Client: The site on my target, a CdiI immunity protein domain-containing protein, mixes greasy valines and phenylalanines with serines and acidic side chains. How does a nanobody cover the nonpolar parts while satisfying the polar ones?

The target: MNRLQKWRICRKYSSLGSMIRVFFSPQDCDSFGETIEVITQSYQEVFPGKEAQQALKTQIKEMLETTDDVDLSKRMSLITEEEFNPVKWGETWRSFLLRVLAVLE

The starting nanobody: EVQLVESGGGLVQPGGSLTLSCAASGSSTPPPLMAWYRQAPGKKRELVAGITLGGREIYADSVKGRFTISRDNAKNSVYLQMNSLRAEDTAVYYCAVFGSGGGLKGHWGQGTLVTVSS

Predicted complex (target, then binder):
Amino acid sequence: MNRLQKWRICRKYSSLGSMIRVFFSPQDCDSFGETIEVITQSYQEVFPGKEAQQALKTQIKEMLETTDDVDLSKRMSLITEEEFNPVKWGETWRSFLLRVLAVLE
Amino acid sequence: EVQLVESGGGLVQPGGSLTLSCAASGSSTPPPLMAWYRQAPGKKRELVAGITLGGREIYADSVKGRFTISRDNAKNSVYLQMNSLRAEDTAVYYCAVFGSGGGLKGHWGQGTLVTVSS
């Protein structure tokens, strides 16, 4: 990906990237919960507004339209600044995103 | 129970600067997340900035580049440096802390008024 493509992805998915970097960071995630579901509920306490949560849902749904799992992984690694790996949770990026989305709905 | 005391609000001209401070007491451990919210008249409360114990920062798009959040874990305090203030930044600013996992419960201050007007 070139610089313009990277900038567009980071801008388009800024809420999703920020949510993961803040709530799922290795340094902090234990403070927010022990499971993907509980950590996502902690996000909802910090962002109680429906508009913020709807933006996050929309970005997750749009990211999940990425059909190639290698491309999905590259996009997710970019927006999370390579600081989170769902494999240590027993997940793929796709299954991780589906679990987060399920809490938001 | 955690108690929060905000300070630093006031009247300032457009383009000016303010520093908001908030001290959290009643807890022996640093909060996992400290944050500033604001609420303008007739609007919903919104997150302005947050900072985790691990130093991760989050900002509302409207303040990115103008506001800087920081924390002092030894004092259980959080600060918001507000530069290049605009009329639309006029609001009551609330300090919040979010502790303990499992449905993170927020604790809120009483608020400090920031008015940006000529």

Consultant: It needs close packing, plus partners for the polar groups it shields from water. All structures and binding effects here are computed, not measured. Numbering runs sequentially along each chain, with no antibody scheme. Each mutant is compared with the parent sequence, the best design so far.

Client: Does arginine in place of Pro32, in CDR1, strengthen binding?

Consultant: No, predicted binding gets far weaker. The proline rests against the target's Ser31, and with arginine no reliable pose emerges. A long, charged side chain may not fit there.

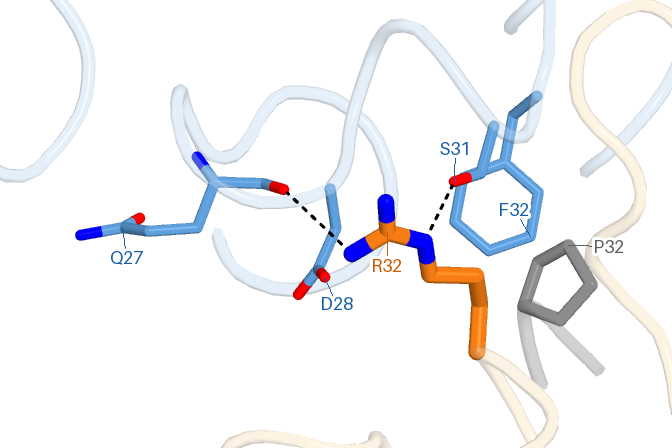
Arginine (orange) in place of the binder's Pro32 (gray), with target Gln27, Asp28, Ser31 and Phe32 in blue. These views use one predicted model apiece and draw its polar contacts as dashes; a bond that most other predictions lack is treated as absent in the text.

Client: Is aspartate in place of Pro32 likely to gain or lose affinity?

Consultant: Likely to lose a great deal. The binder again has no dependable placement. Since both charges fail, proline's compact, rigid ring may be what suits the spot beside target Ser31.

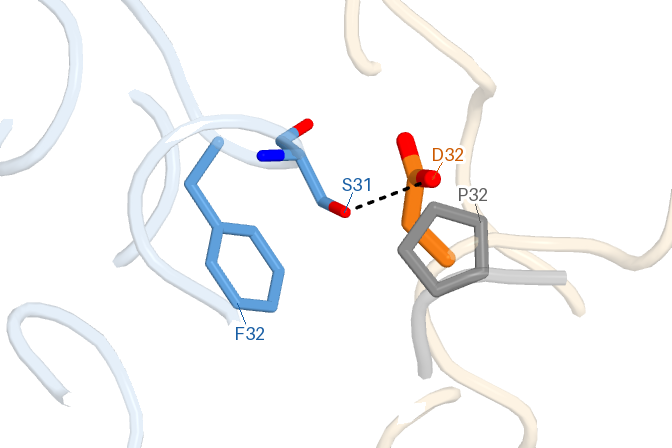
Aspartate in place of Pro32, with target Ser31 and Phe32.

Client: Weaker or stronger: aspartate in place of Arg56, in CDR2?

Consultant: Far weaker, by prediction. Arginine lies against target Val22 and forms a salt bridge with Glu83. Aspartate touches target Arg21 but brings negative charge close to Glu83, and the binder's Thr52 loses its hydrogen bond and packing with target Asp28. Turning attraction into repulsion probably unsettles the loop.

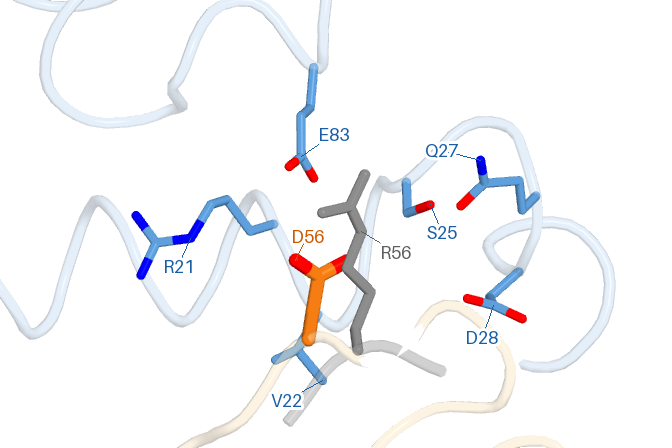
Aspartate in place of Arg56, with target Arg21, Val22, Asp28 and Glu83.

Client: If the parent sequence acquires serine in place of Leu53 and isoleucine in place of Leu104, which way does binding move?

Consultant: Probably nowhere, so neither is kept. Position 53 only grazes target Asp28 with either residue. In CDR3, Leu104 touches target Ser42, while isoleucine also reaches Phe32 and Glu45. The wider contact brings this pair no evident benefit.

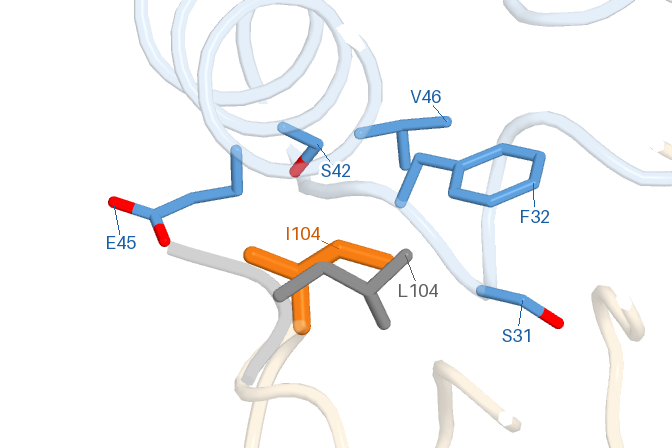
Isoleucine in place of Leu104, with target Phe32, Ser42 and Glu45.

Client: Verdict on phenylalanine in place of Pro32 with glycine in place of Leu53?

Consultant: Detrimental, in the prediction. Phenylalanine keeps the contact with target Ser31 and adds the target's Phe32, the binder's Leu47 picks up target Val46, and position 53 still skims Asp28. Those contacts don't explain the loss. Removing a proline while adding a glycine might make the loops too flexible.

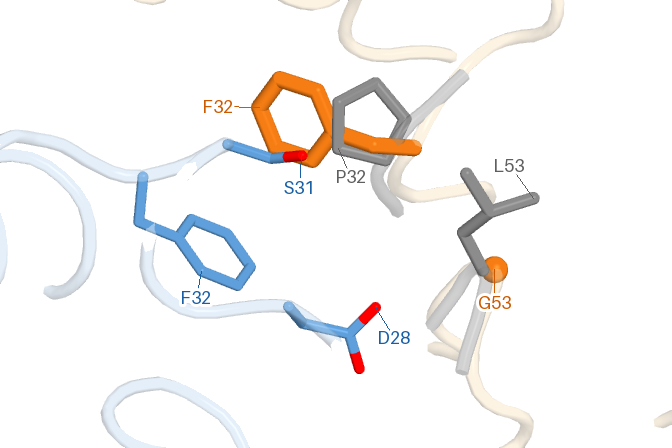
Phenylalanine in place of Pro32 and glycine in place of Leu53, with target Asp28, Ser31 and Phe32.

Client: Does isoleucine in place of Glu57, with arginine in place of Gly101, strengthen binding?

Consultant: Yes, predicted binding strengthens, and this mutant becomes the parent sequence. The contacts don't show why: position 57 only brushes target Val22 either way, position 101 has no steady partner, and the binder's Ile58 loses its packing against Val22. Removing an acid and adding a base may suit this acidic site, but neither substitution can be credited alone.

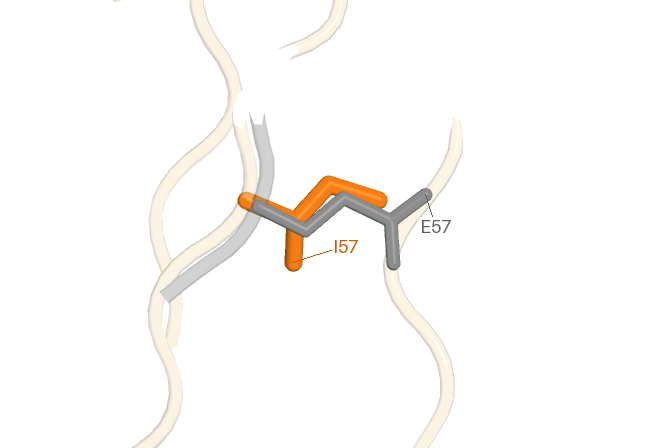
Isoleucine in place of Glu57, with no target residue close enough to draw.

Client: Assess leucine in place of Thr29 with tyrosine in place of Phe98. Gain or loss?

Consultant: Likely neither; affinity probably holds, and the parent sequence stands. Position 29 in CDR1 has no lasting target contact before or after, and either ring at position 98 in CDR3 sits against target Val46.

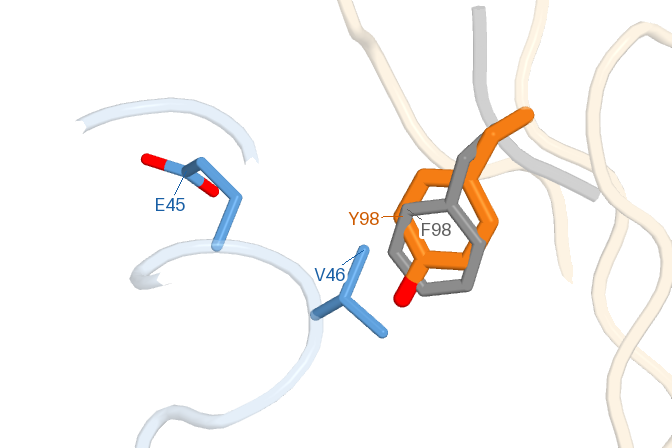
Tyrosine in place of Phe98, with target Glu45 and Val46.

Client: Weaker or stronger: leucine in place of Thr29 alone?

Consultant: Neither, as computed, so it isn't kept. Neither residue engages the target steadily, so the extra hydrocarbon apparently has nothing to cover.

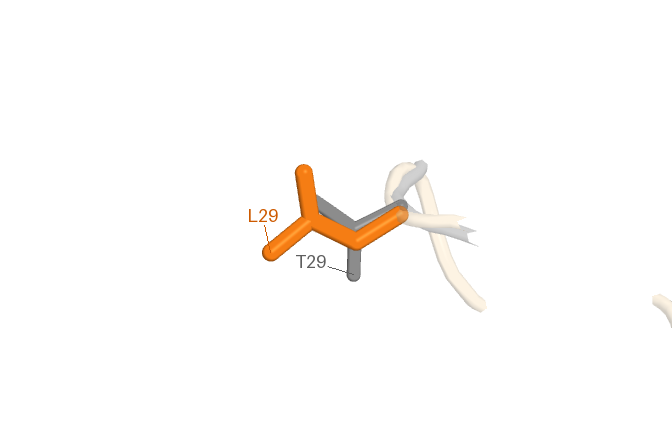
Leucine in place of Thr29, with no target residue close enough to draw.

Client: Suppose the parent sequence acquires isoleucine in place of Gly103. Where does binding go?

Consultant: Upward, most likely, and the substitution is carried forward. Glycine has no steady contact, whereas isoleucine reaches from CDR3 to the target's helical Gln41 and Glu45. Although polar at their tips, both have methylene groups that a nonpolar side chain can lie against. That plausibly outweighs the contact lost between the binder's Leu33 and target Phe32.

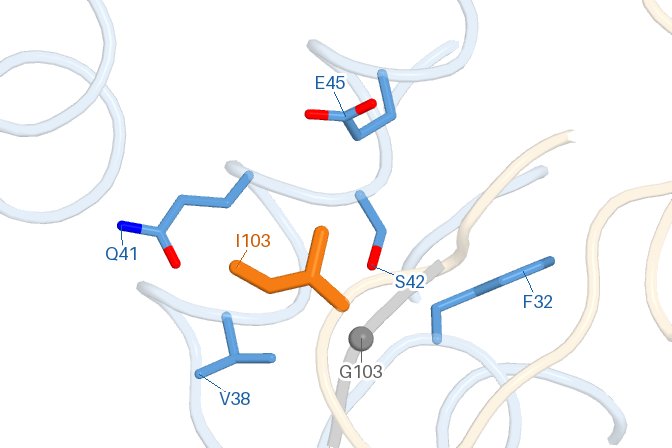
Isoleucine in place of Gly103, with target Val38, Gln41, Ser42 and Glu45.

Client: Verdict on alanine in place of Thr52 with glutamine in place of Leu104?

Consultant: Predicted to be detrimental. Thr52 hydrogen-bonds to target Asp28 and nestles against it and Phe32; alanine, lacking the hydroxyl, hardly reaches Asp28 or Val22. Leu104 now packs against target Phe32 and Ser42, with a backbone hydrogen bond to Ser42; glutamine bonds to Ser42 but loses the packing. Either change could be responsible. New contacts from the binder's Leu33 to target Phe32, and Arg56 to target Arg21, don't appear to compensate.

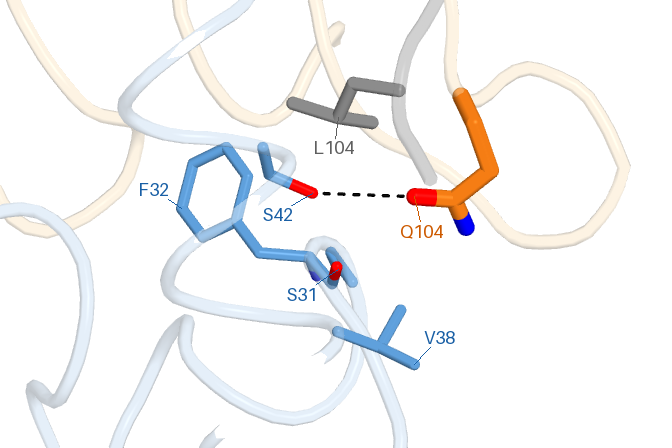
Glutamine in place of Leu104, with target Ser31, Phe32, Val38 and Ser42.

Client: Does tyrosine in place of Phe98, with glycine in place of Arg101, strengthen binding?

Consultant: No, modelled binding stays about the same, and the parent sequence is unchanged. Either ring meets target Val46, while position 101 trades a glancing contact with target Glu34 for one with Ser31. The arginine seems dispensable in this setting.

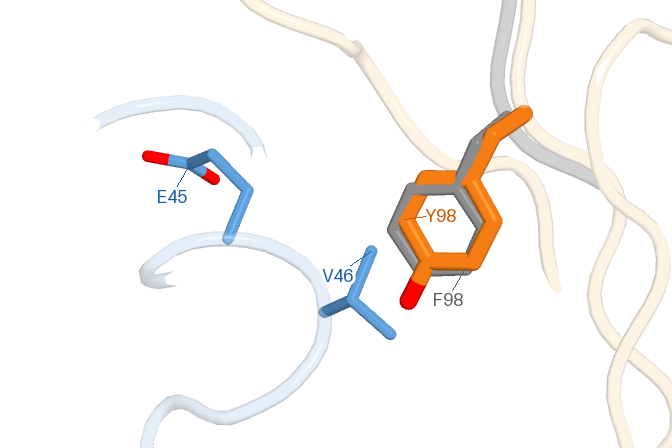
Tyrosine in place of Phe98, with target Glu45 and Val46.

Client: With Ile103 present, is leucine in place of Thr29 likely to gain or lose affinity?

Consultant: Likely neither, so threonine stays. Position 29 still finds no stable partner. The binder's Thr52 stops touching target Phe32, at no apparent cost.

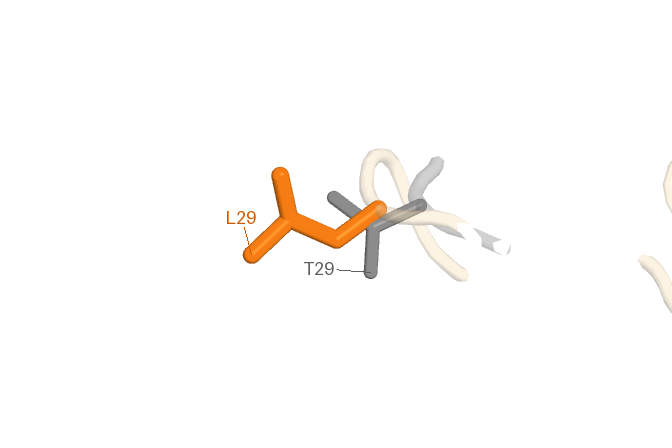
Leucine in place of Thr29, with no target residue near enough to show.

Client: Weaker or stronger: tyrosine in place of Thr52 with isoleucine in place of Leu53?

Consultant: Far weaker, by prediction. In the parent sequence, Thr52 bonds to target Asp28 and fits against Phe32, while Leu53 only brushes Asp28. The mutant has no trustworthy pose. I suspect tyrosine is too bulky for threonine's niche, though the isoleucine may contribute.

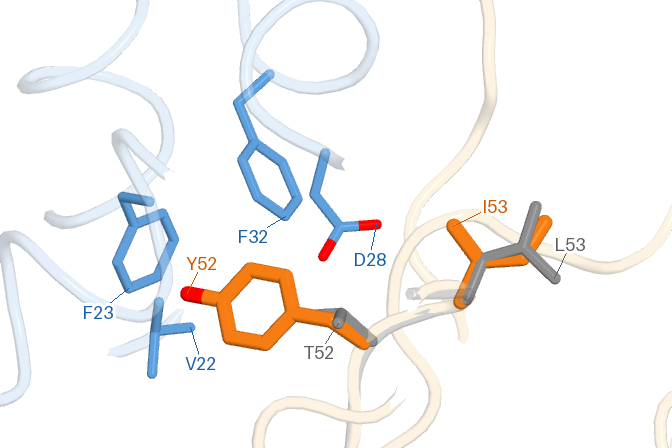
Tyrosine in place of Thr52 and isoleucine in place of Leu53, laid onto the parent sequence's pose, with target Val22, Phe23, Asp28 and Phe32.

Client: With isoleucine in place of Leu33 and proline in place of Leu53, which direction would binding move?

Consultant: Sharply downward, most likely. Isoleucine keeps leucine's contact with target Val46 and adds Phe32, which the binder's Thr52 loses. Position 53 still just grazes target Asp28. Such small shifts hardly explain the drop. Proline could strain the CDR2 backbone between Thr52 and Gly54, or isoleucine's branching could fit poorly.

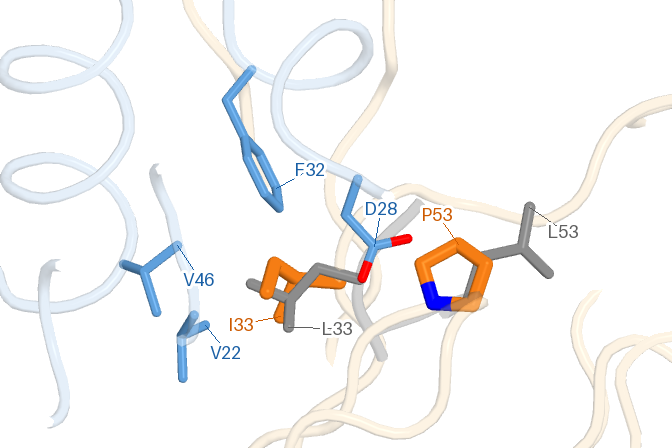
Isoleucine in place of Leu33 and proline in place of Leu53, with target Val22, Asp28, Phe32 and Val46.

Client: Verdict on phenylalanine in place of Leu33 with methionine in place of Arg101?

Consultant: Detrimental, as modelled. The ring retains target Val46 and adds Phe32, while methionine gives up arginine's faint contact with target Glu34. Crowding at position 33 is a possible cause, since an earlier mutant tolerates losing the arginine, but this pair doesn't separate the effects.

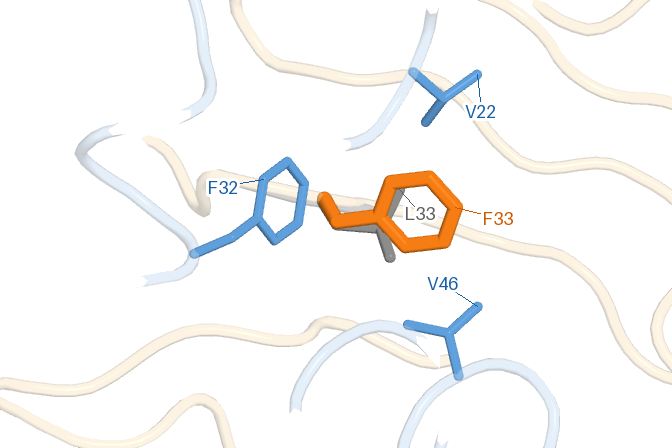
Phenylalanine in place of Leu33, with target Val22, Phe32 and Val46.

Client: Does tyrosine in place of Phe98, with glutamate in place of Gly99, strengthen binding?

Consultant: Yes, it is predicted to, and both join the parent sequence. Tyrosine keeps the contact with target Val46, and now also packs against Glu45 and hydrogen-bonds to its backbone. Position 99 has no steady contact either way, but the binder's Ser100 gains packing with target Ser31 and a hydrogen bond to its backbone, and Ile103 reaches target Val38. Since the earlier Tyr98 mutants are neutral, replacing the flexible glycine may shape CDR3 so that these bonds can form. No mutant shows what glutamate does alone.

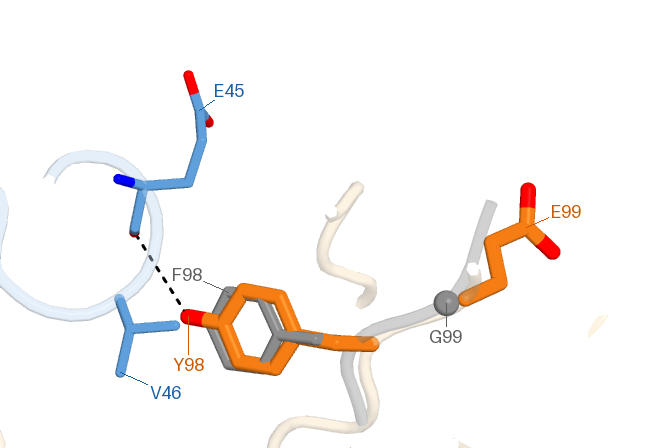
Tyrosine in place of Phe98 and glutamate in place of Gly99, with target Glu45 and Val46.

Client: Assess methionine in place of Thr52 with asparagine in place of Gly54.

Consultant: Likely to lose affinity heavily. Thr52 and the backbone of Gly54 both hydrogen-bond to target Asp28, and the mutant yields no credible pose. Methionine is longer and lacks the hydroxyl, while asparagine may disturb a turn that glycine allows. Either could undo the hold on that carboxylate.

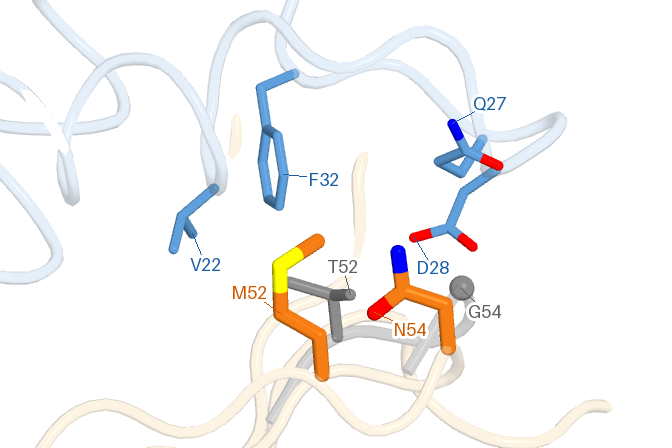
Methionine in place of Thr52 and asparagine in place of Gly54, with target Val22, Gln27, Asp28 and Phe32.

Client: Weaker or stronger: isoleucine in place of Tyr98?

Consultant: Much weaker, as computed. Isoleucine loses tyrosine's hydrogen bond and packing with target Glu45 and scarcely reaches Val46. The binder's Ile103 also comes away from target Val38, Gln41 and Ser42. Arg101 gains a salt bridge to target Glu34, and Leu104 a contact with Glu45, but these don't rescue it. The aromatic ring probably helps position the whole loop.

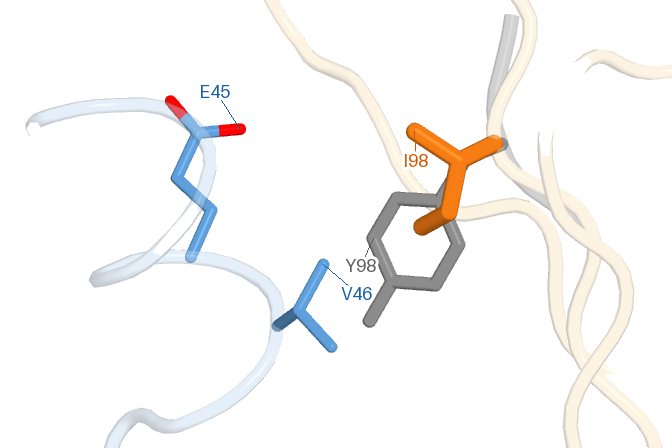
Isoleucine in place of Tyr98, with target Glu45 and Val46.

Client: Which design comes out best overall?

Consultant: The one carrying Ile57, Tyr98, Glu99, Arg101 and Ile103. It is predicted to bind far better than the starting nanobody, with a confidently modelled interface.

Its sequence: EVQLVESGGGLVQPGGSLTLSCAASGSSTPPPLMAWYRQAPGKKRELVAGITLGGRIIYADSVKGRFTISRDNAKNSVYLQMNSLRAEDTAVYYCAVYESRGILKGHWGQGTLVTVSS

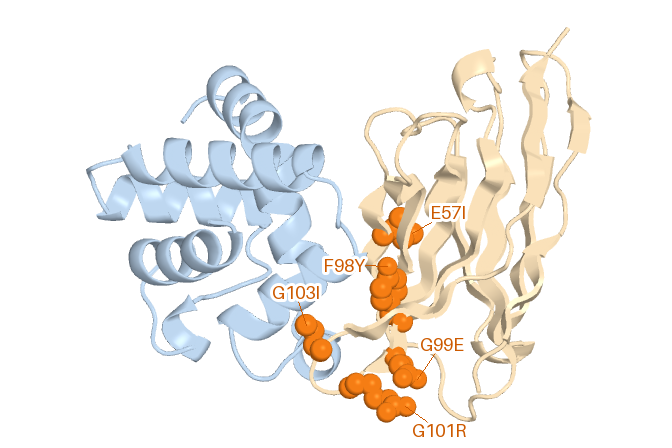
The whole final complex, with the target pale blue, the binder pale orange and side chains that differ from the start as orange spheres.

Client: What does this target want from a binder?

Consultant: In CDR2, the predictions favor partners for the target's acids: a small hydroxyl side chain at 52 and the backbone of Gly54 for Asp28, and arginine at 56 for Glu83. A less negative binder may help, though Glu99 shows that an acid without steady target contact can be accommodated.

For the nonpolar surface, they favor Leu33 against target Val46, Leu47 against target Phe47, and Ile58 against target Val22 and Phe47. Compact Pro32 rests on target Ser31, and the framework's Tyr37 bonds to the backbone of target Val46.

In CDR3, they favor an aromatic ring at 98, best as tyrosine alongside Glu99, with Ser100 bonding to the backbone of target Ser31. Aliphatic side chains at 103 and 104 cover target Phe32 and the helix from Val38 to Glu45.

They disfavor charge at binder position 32, an acid at 56 and isoleucine at 98. Replacing Thr52, Gly54 or Leu33, or putting proline or glycine at 53 or glutamine at 104, also looks risky, although that evidence comes only from paired substitutions.